# Side-chain requirements of a minibinder against a DinB-like protein

## The starting design

The starting design is a helical minibinder of 66 residues, set against a DinB-like domain-containing protein from Phycisphaerales. Every structure and binding outcome described here is computed rather than measured.

Target sequence: MTPRLRAGGFRKERTMGQVASIIKSLNTLTMGYADRVASGIGADQFRRMPKGVNTNSPAFNYGHLAIYPERLLPLLGRPELARPDEKWEEMFNAKAVCKDDPDGTVYPPMEQIMARFRDRYRVLLEVAAETGDEVFARANPNEQTAARFPTIGALVTFLTSAHLMMHLGQISAWRRIMGMGPAN

Starting binder sequence: MTPEEKYEFLKEKVFSGPREFFDQLAVASSQKEDPELRNYLVKKMSKFSGISEEKIKDILDFLALF

This is the structural model for those sequences.
Amino acid sequence: MTPRLRAGGFRKERTMGQVASIIKSLNTLTMGYADRVASGIGADQFRRMPKGVNTNSPAFNYGHLAIYPERLLPLLGRPELARPDEKWEEMFNAKAVCKDDPDGTVYPPMEQIMARFRDRYRVLLEVAAETGDEVFARANPNEQTAARFPTIGALVTFLTSAHLMMHLGQISAWRRIMGMGPAN
Amino acid sequence: MTPEEKYEFLKEKVFSGPREFFDQLAVASSQKEDPELRNYLVKKMSKFSGISEEKIKDILDFLALF
């Protein structure tokens, strides 16, 4: 189905690109699961790690996930929509180590982390849905990941699917260790 | 706790369903500060799946970039 240009103001019609369509299909599932694994987690538990076994907290997992839209939006030609935050990056980048936060002094509160995660992925996925295959076909500029993800489309698809599900899987594991069961 | 004790705890709480390999991979990918548990999980995943320990380590090292 091709969107059409609309009267009352000029509006373009175009067919969603193939990569955008694949991402949209995947993200109905993945973003739904992101909401389900957060269900029932109290603010007082959100930043906690269990004793004895290192398991990333929900705060660390959602905080970490929220850094990637800021890195991807420029690659999709929309750097003006990114909200880079150096302190967020330092706190949650791939090299960061999760800390238990029983007093709430290490990580932002649950409401702030969840709001950022949801907002930043909403913006990213809206942009991706409007992005043409010619943009997705461009080379991945990150030399460390380009061998496995040679195009921007491959990188964005990985970060919005498998990578997202891996971190949601860590939250599911955390829930089970904390006695909450898996997501409902 | 030893790596074996941690594994048995995780097996009871987390690794008890048909998605055991994925759960092991997800937990192993979070073990930046516990390389002994990470290595123990690599061995378990290898034995479970038939995938070599080297390939599993390569996957985890790659995932650590993100």

The binder's first helix lies against target Val53 and Ile177. Its second helix reaches target Gln170 and Arg176, and the following loop meets the target around Asn54 and Val97. Its fourth helix leads to the terminal Phe66, which sits among aromatic and aliphatic target side chains.

Each design is compared with its parent, the best design so far. Changed residues always belong to the binder, and the partners they touch to the target.

## The second helix and the C-terminal region

The first design changes alanine 26 to leucine, glutamine 31 to histidine and phenylalanine 66 to tyrosine. Ala26 hydrogen-bonds through its backbone to Gln170, and Gln31 bonds to the backbone of Asn54. Phe66 contacts Tyr68, Thr145, Phe149, Leu155, Phe158, Leu159 and His163. Predicted affinity sinks far below the parent's. Leu26 trades its bond for contact with Met166 and Gly169, and His31 keeps the Asn54 bond. Tyr66 loses Tyr68, Phe149, Leu155 and Leu159 as packing partners. Its hydroxyl may suit this nonpolar pocket poorly, although no change is isolated.

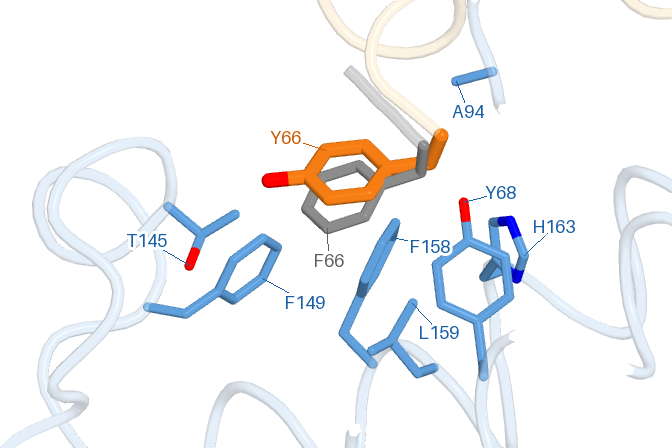
Phenylalanine 66 to tyrosine near Tyr68, Phe149, Phe158 and His163, with the old side chain gray, the new one orange and target residues blue. Only one of the repeated predictions is pictured each time, with dashes for its possible hydrogen bonds; the text counts only contacts that most of the models share.

Isoleucine 59 to glutamate replaces a fourth-helix residue with no lasting target contact. This is a predicted loss for binding. Glu59 forms a salt bridge with Arg148, while binder Ala26 loses its bond to Gln170. The ion pair perhaps fails to repay the removal of a hydrophobic residue that supports the binder's fold.

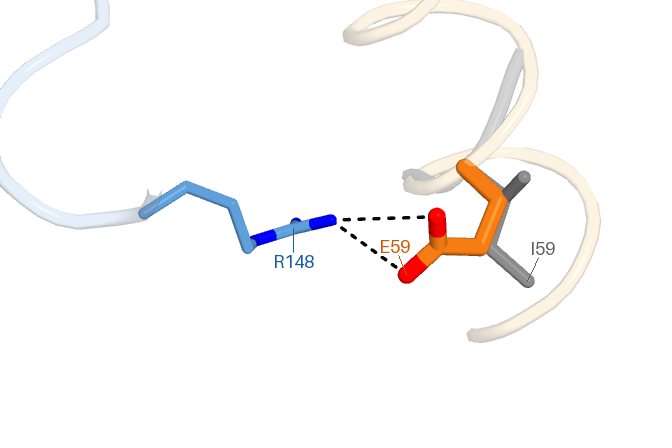
Isoleucine 59 to glutamate, with target Arg148.

Alanine 64 to serine alters a residue that only grazes Ala94. The computed result is unaffected binding. Serine makes the same faint contact, so a small polar group seems acceptable at this edge.

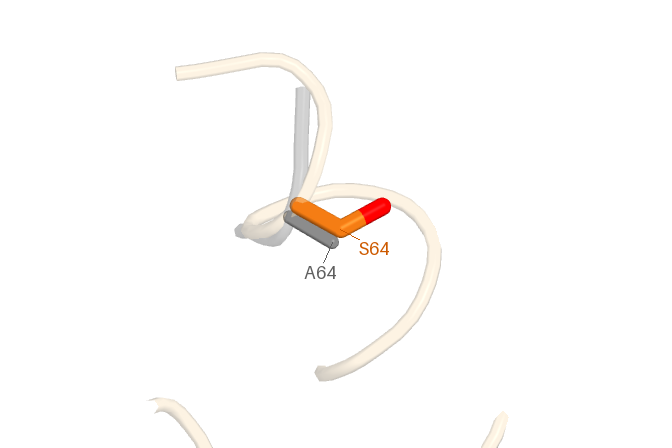
Alanine 64 to serine, with no target residue near enough to draw.

Valine 27 to alanine shortens a second-helix side chain in marginal contact with Ala173. Modelled affinity comes out far behind the parent's. Ala27 no longer reliably reaches the target, and binder Val14 loses its packing against Arg176. These small differences hardly explain the drop, but valine may brace the binder's helices.

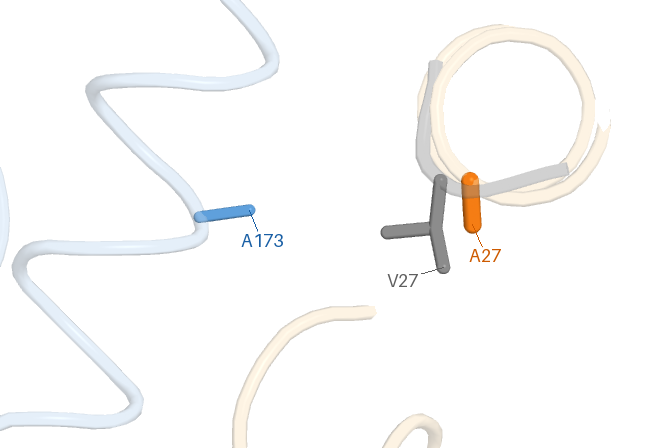
Valine 27 to alanine, with target Ala173.

The next design changes phenylalanine 9 to arginine, aspartate 34 to asparagine and phenylalanine 66 to serine. Phe9 rests against Val53 and Ile177, Asp34 brushes Asn54, and Phe66 occupies its pocket. These changes are expected to lower binding sharply. The binder can no longer be placed reliably, plausibly because aromatic rings at separate hydrophobic patches give way to polar groups.

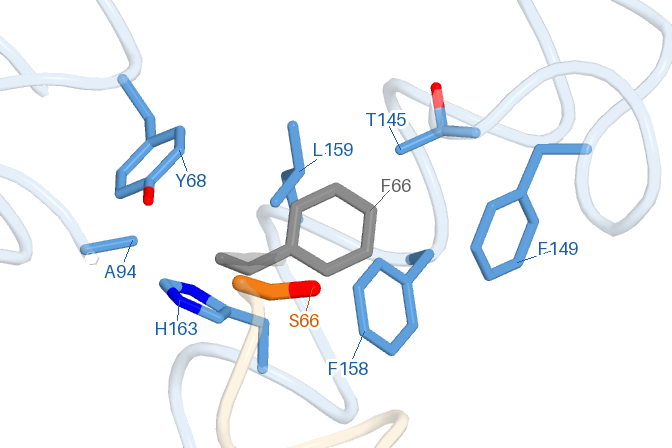
Phenylalanine 66 to serine, with target Tyr68, Phe149, Phe158, Leu159 and His163.

Another design combines serine 30 to tyrosine, phenylalanine 62 to glutamine and leucine 63 to lysine. Ser30 lightly touches Asn54, Asn56 and Gln170, Phe62 lies against Arg148 and Phe149, and Leu63 meets Phe158 and Met166. Predicted binding is far inferior, with no trustworthy arrangement of the complex. Tyrosine may crowd its site, and glutamine and lysine are poor substitutes for nonpolar surface.

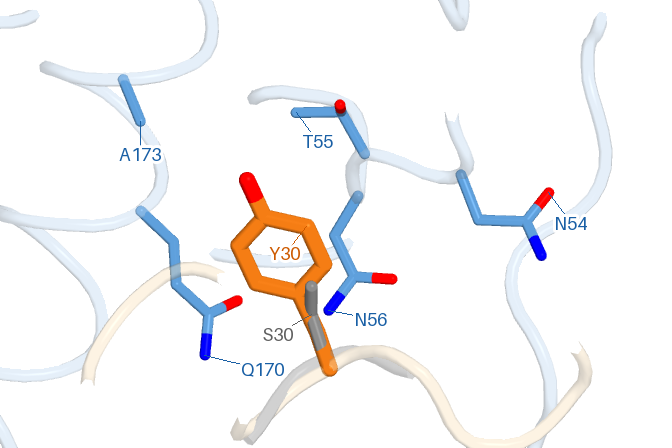
Serine 30 to tyrosine, with target Asn54, Thr55, Asn56 and Gln170.

Alanine 26 to valine, serine 29 to glutamine and serine 30 to threonine all fall on the second helix. Ala26 and Ser29 hydrogen-bond to Gln170, which Ser30 only skims. Predicted affinity rises above the parent's, and this design becomes the new parent. Val26 gives up the backbone bond but fits against Met166, Gly169 and Gln170, while Gln29 retains a bond to Gln170. Thr30 bonds to the backbone of Asn54 and contacts Thr55, Asn56 and Gln170. Slightly larger side chains appear to fill this region better, though the credit cannot be divided. The gain comes despite binder Phe66 losing its packing with Tyr68 and Leu155.

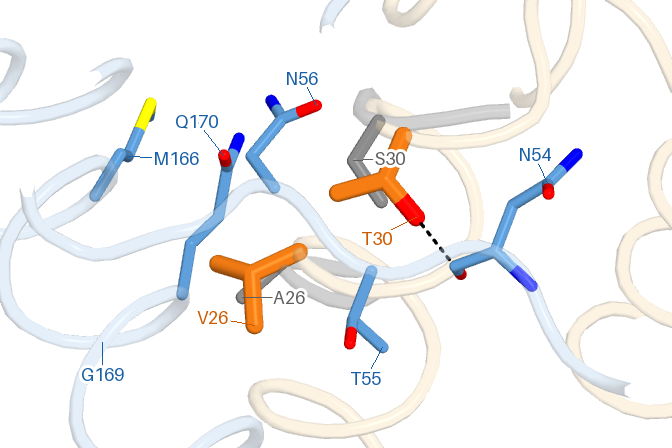
Serine 30 to threonine and alanine 26 to valine, with target Asn54, Asn56, Met166, Gly169 and Gln170.

## Contacts around the rim and the pocket

Valine 14 to asparagine is combined with lysine 32 to isoleucine and phenylalanine 66 to asparagine. Val14 nestles against Ala173, Arg176 and Ile177. Lys32 bonds to the backbones of Ala94 and Ala96, and Phe66 fills the pocket. The set is a large predicted loss for binding, and the binder's position becomes uncertain. Isoleucine cannot donate lysine's side-chain hydrogen bonds, and asparagine probably serves neither hydrophobic site.

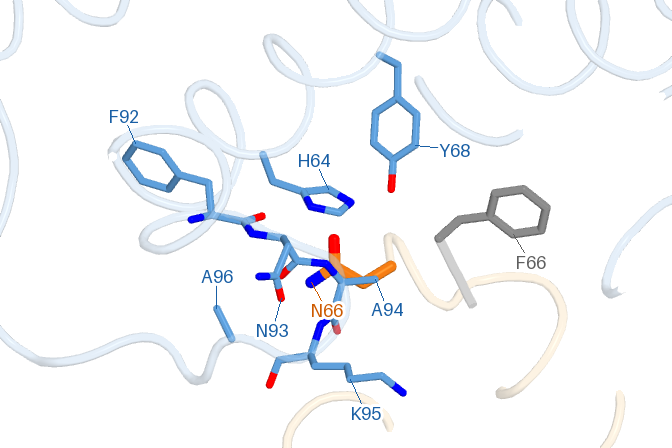
Phenylalanine 66 to asparagine, laid onto the earlier design's pose, with target His64, Tyr68, Phe92 and Ala94.

The following design changes arginine 19 to asparagine, glutamine 31 to threonine and phenylalanine 66 to histidine. Arg19 lies near the like-charged Arg176, Gln31 bonds to Asn54, and Phe66 contacts Thr145, Phe149, Phe158, Leu159 and His163. The calculated result is much poorer binding. Asn19 removes the charge pairing, but Thr31 loses the Asn54 bond. His66 keeps its backbone hydrogen bonds yet packs only against Phe158 and His163. As with tyrosine, a more polar ring seems to engage less of the pocket, though the other changes may contribute.

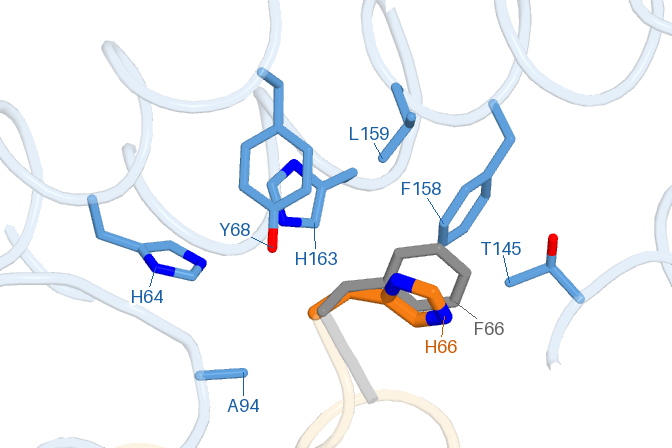
Phenylalanine 66 to histidine, with target His64, Tyr68, Phe158 and His163.

Phenylalanine 22 to tyrosine accompanies alanine 64 to tryptophan and leucine 65 to serine. In the parent, Phe22 covers Met166 and Gly169, Ala64 grazes Ala94, and Leu65 leans on Gln144. Modelled affinity comes out far behind. Tyr22 keeps its contacts and adds a bond to the backbone of Met165, but Trp64 gains no partner and Ser65 loses Gln144. Binder Lys13 and Lys32 also lose contact with Ile177 and Val97, respectively. The added bond evidently does not offset the combined cost.

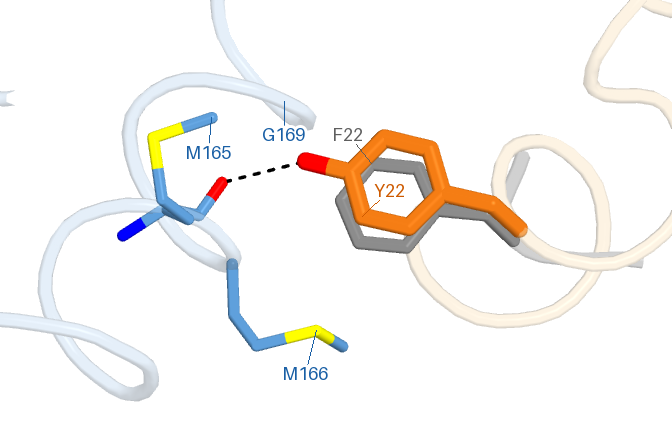
Phenylalanine 22 to tyrosine, with target Met165, Met166 and Gly169.

## The link between the first two helices and the Arg176 region

Serine 16 to asparagine changes a loop residue with no persistent target contact. Introducing it is predicted to raise binding, and it is carried into the new parent. Asn16 also stays clear of the target, so contacts do not explain the gain. Asparagine often suits turns and might steady this loop.

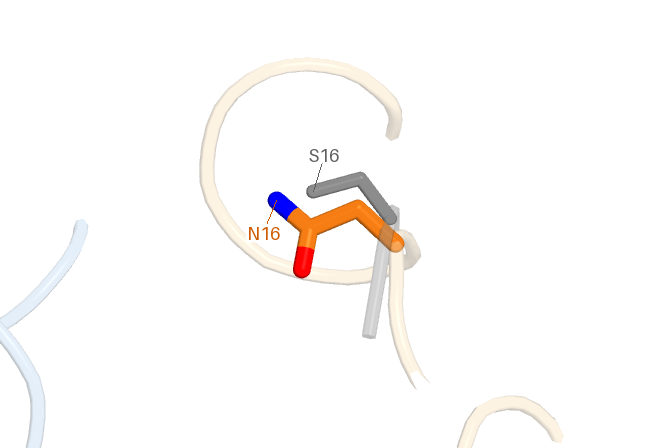
Serine 16 to asparagine, with no target residue near enough to draw.

Aspartate 23 to histidine replaces the second helix's salt-bridge partner for Arg176. Predicted binding is indistinguishable from the parent's, and the aspartate stays. His23 bonds to Ser172 and rests against Ala173 and Arg176, while binder Val14 loses its backbone bond to Arg176. The new contacts apparently balance those lost.

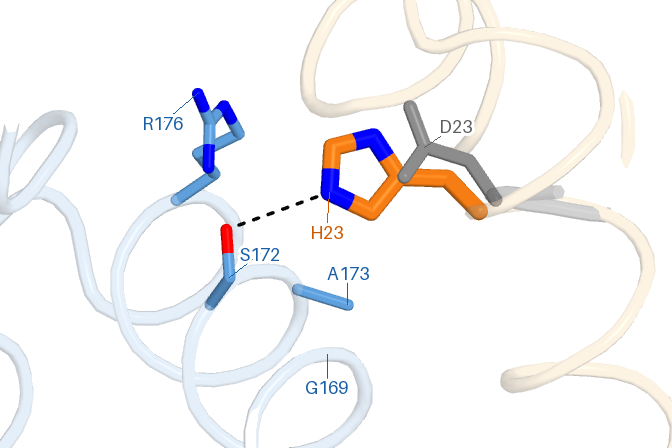
Aspartate 23 to histidine, with target Ser172, Ala173 and Arg176.

## The outer helices and the central loop

Phenylalanine 9 to glutamine, valine 14 to alanine and phenylalanine 62 to tryptophan are made together. Phe9 and Val14 share Ile177, and Phe62 adjoins Arg148 and Phe149. Computed affinity sinks far below the parent's, and no dependable placement emerges. The first helix loses hydrophobic bulk, which could suffice, so tryptophan's own effect is unknown.

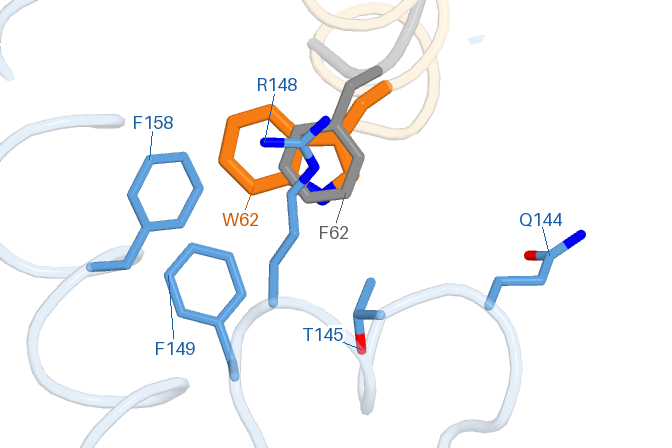
Phenylalanine 62 to tryptophan, with target Arg148, Phe149 and Phe158.

Glutamate 33 to tyrosine alters a loop residue lying against Val97. It is a predicted loss for binding. Tyr33 still touches Val97, but binder Lys32 loses its bond to the backbone of Ala96. The ring may disturb its neighbour without adding a useful contact.

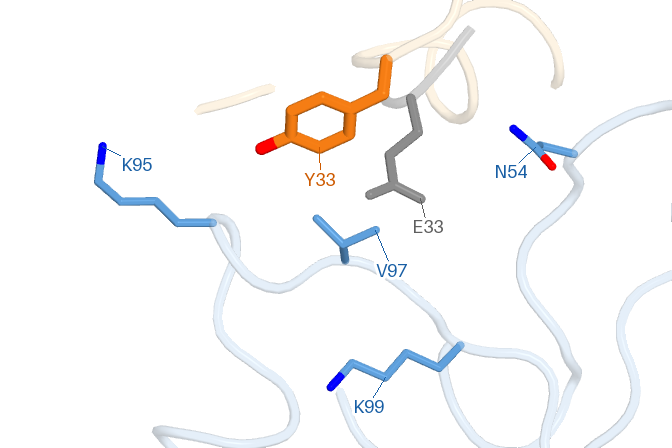
Glutamate 33 to tyrosine, with target Lys95, Val97 and Lys99.

Leucine 10 to tryptophan joins valine 14 to aspartate and threonine 30 to asparagine. Leu10 contacts Val53 and Ile177, Val14 adjoins Ala173, Arg176 and Ile177, and Thr30 bonds to Asn54. The expected result is much poorer binding, with the complex left unresolved. Crowding by tryptophan, a charge beside Ile177 and the loss of threonine's fit could each contribute.

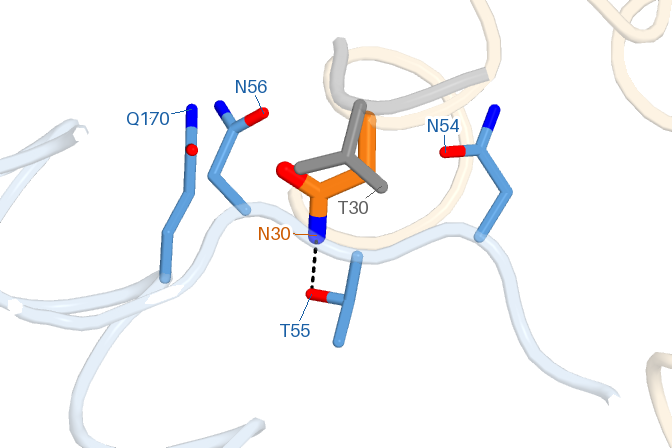
Threonine 30 to asparagine, with target Asn54, Thr55, Asn56 and Gln170.

Leucine 65 to phenylalanine enlarges the residue resting on Gln144. Predicted affinity comes out behind the parent's. Phe65 leaves Gln144 and only brushes Tyr68 and Ala94, although binder Phe66 gains a backbone bond to His167. Serine here also lost Gln144, suggesting that leucine's size and shape suit this contact.

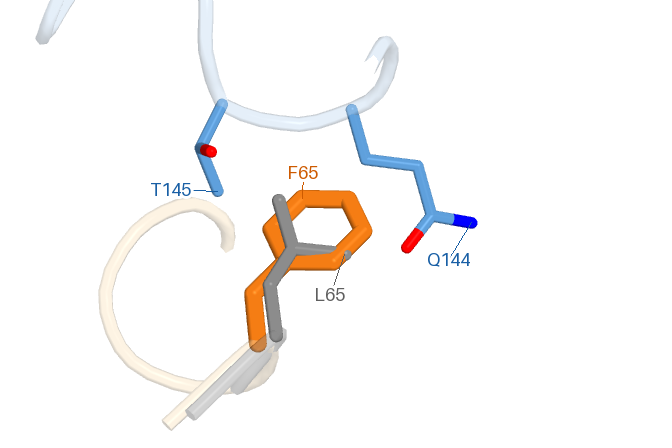
Leucine 65 to phenylalanine, with target Gln144 and Thr145.

Aspartate 34 to asparagine is combined with phenylalanine 62 to threonine and alanine 64 to valine. Asp34 and Ala64 make only glancing contacts, whereas Phe62 lies against Arg148 and Phe149. These changes are predicted to lower binding greatly, and the binder has no credible placement. Losing the Phe62 ring is the likeliest cause, though it is not isolated.

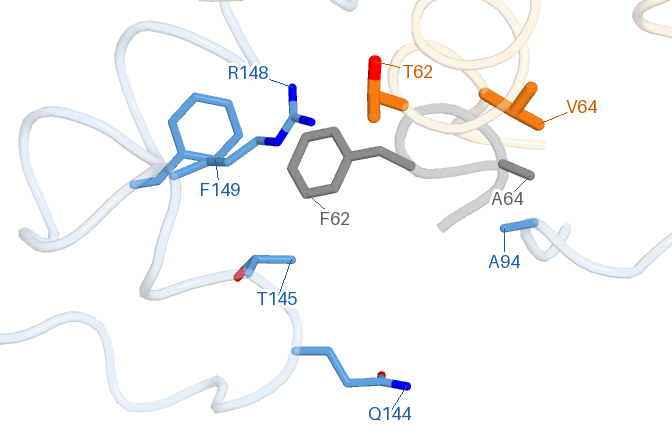
Alanine 64 to valine and phenylalanine 62 to threonine, laid onto the earlier design's pose, with target Ala94, Arg148 and Phe149.

## What the target asks of a binder

The best design overall carries serine 16 to asparagine, alanine 26 to valine, serine 29 to glutamine and serine 30 to threonine. Its interface is confidently modelled, and it is predicted to bind better than the starting design.

Final binder sequence: MTPEEKYEFLKEKVFNGPREFFDQLVVAQTQKEDPELRNYLVKKMSKFSGISEEKIKDILDFLALF

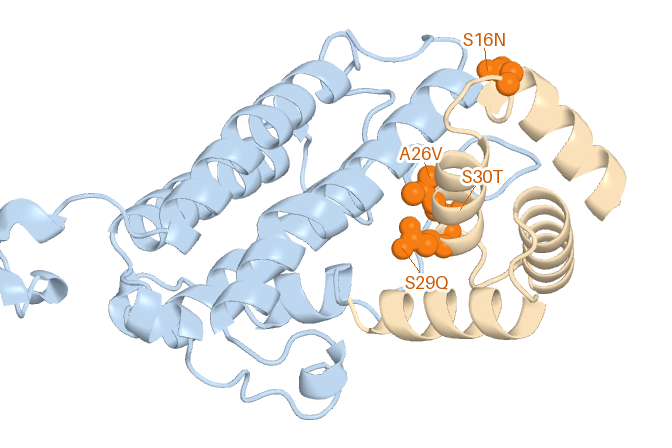
The final complex, with the target pale blue, the binder pale orange and side chains that differ from the start as orange spheres.

The predictions favor hydrophobic contact at both ends of the binder. Phe9, Leu10 and Val14 cover the target's Val53 and Ile177 patch. Phe62, Leu63 and Phe66 engage the region around target Phe149 and Phe158, with Leu65 against target Gln144. Every design replacing Phe9, Val14, Phe62 or Phe66 fares much worse, though always with other changes present.

Between these ends, the predictions favor binder Phe22 and Val26 over target Met166 and Gly169, with Gln29 and Thr30 hydrogen-bonding to target Gln170 and Asn54. Binder Gln31 and Lys32 supply further bonds to the target backbone. Position 23 accepts aspartate or histidine beside target Arg176, and position 64 accepts alanine or serine. Asn16, Val27 and Ile59 are preferred despite little direct contact.

The models argue against polar groups at the hydrophobic patches, aromatic rings at binder positions 33 and 65, and giving up a nonpolar residue merely to gain a salt bridge.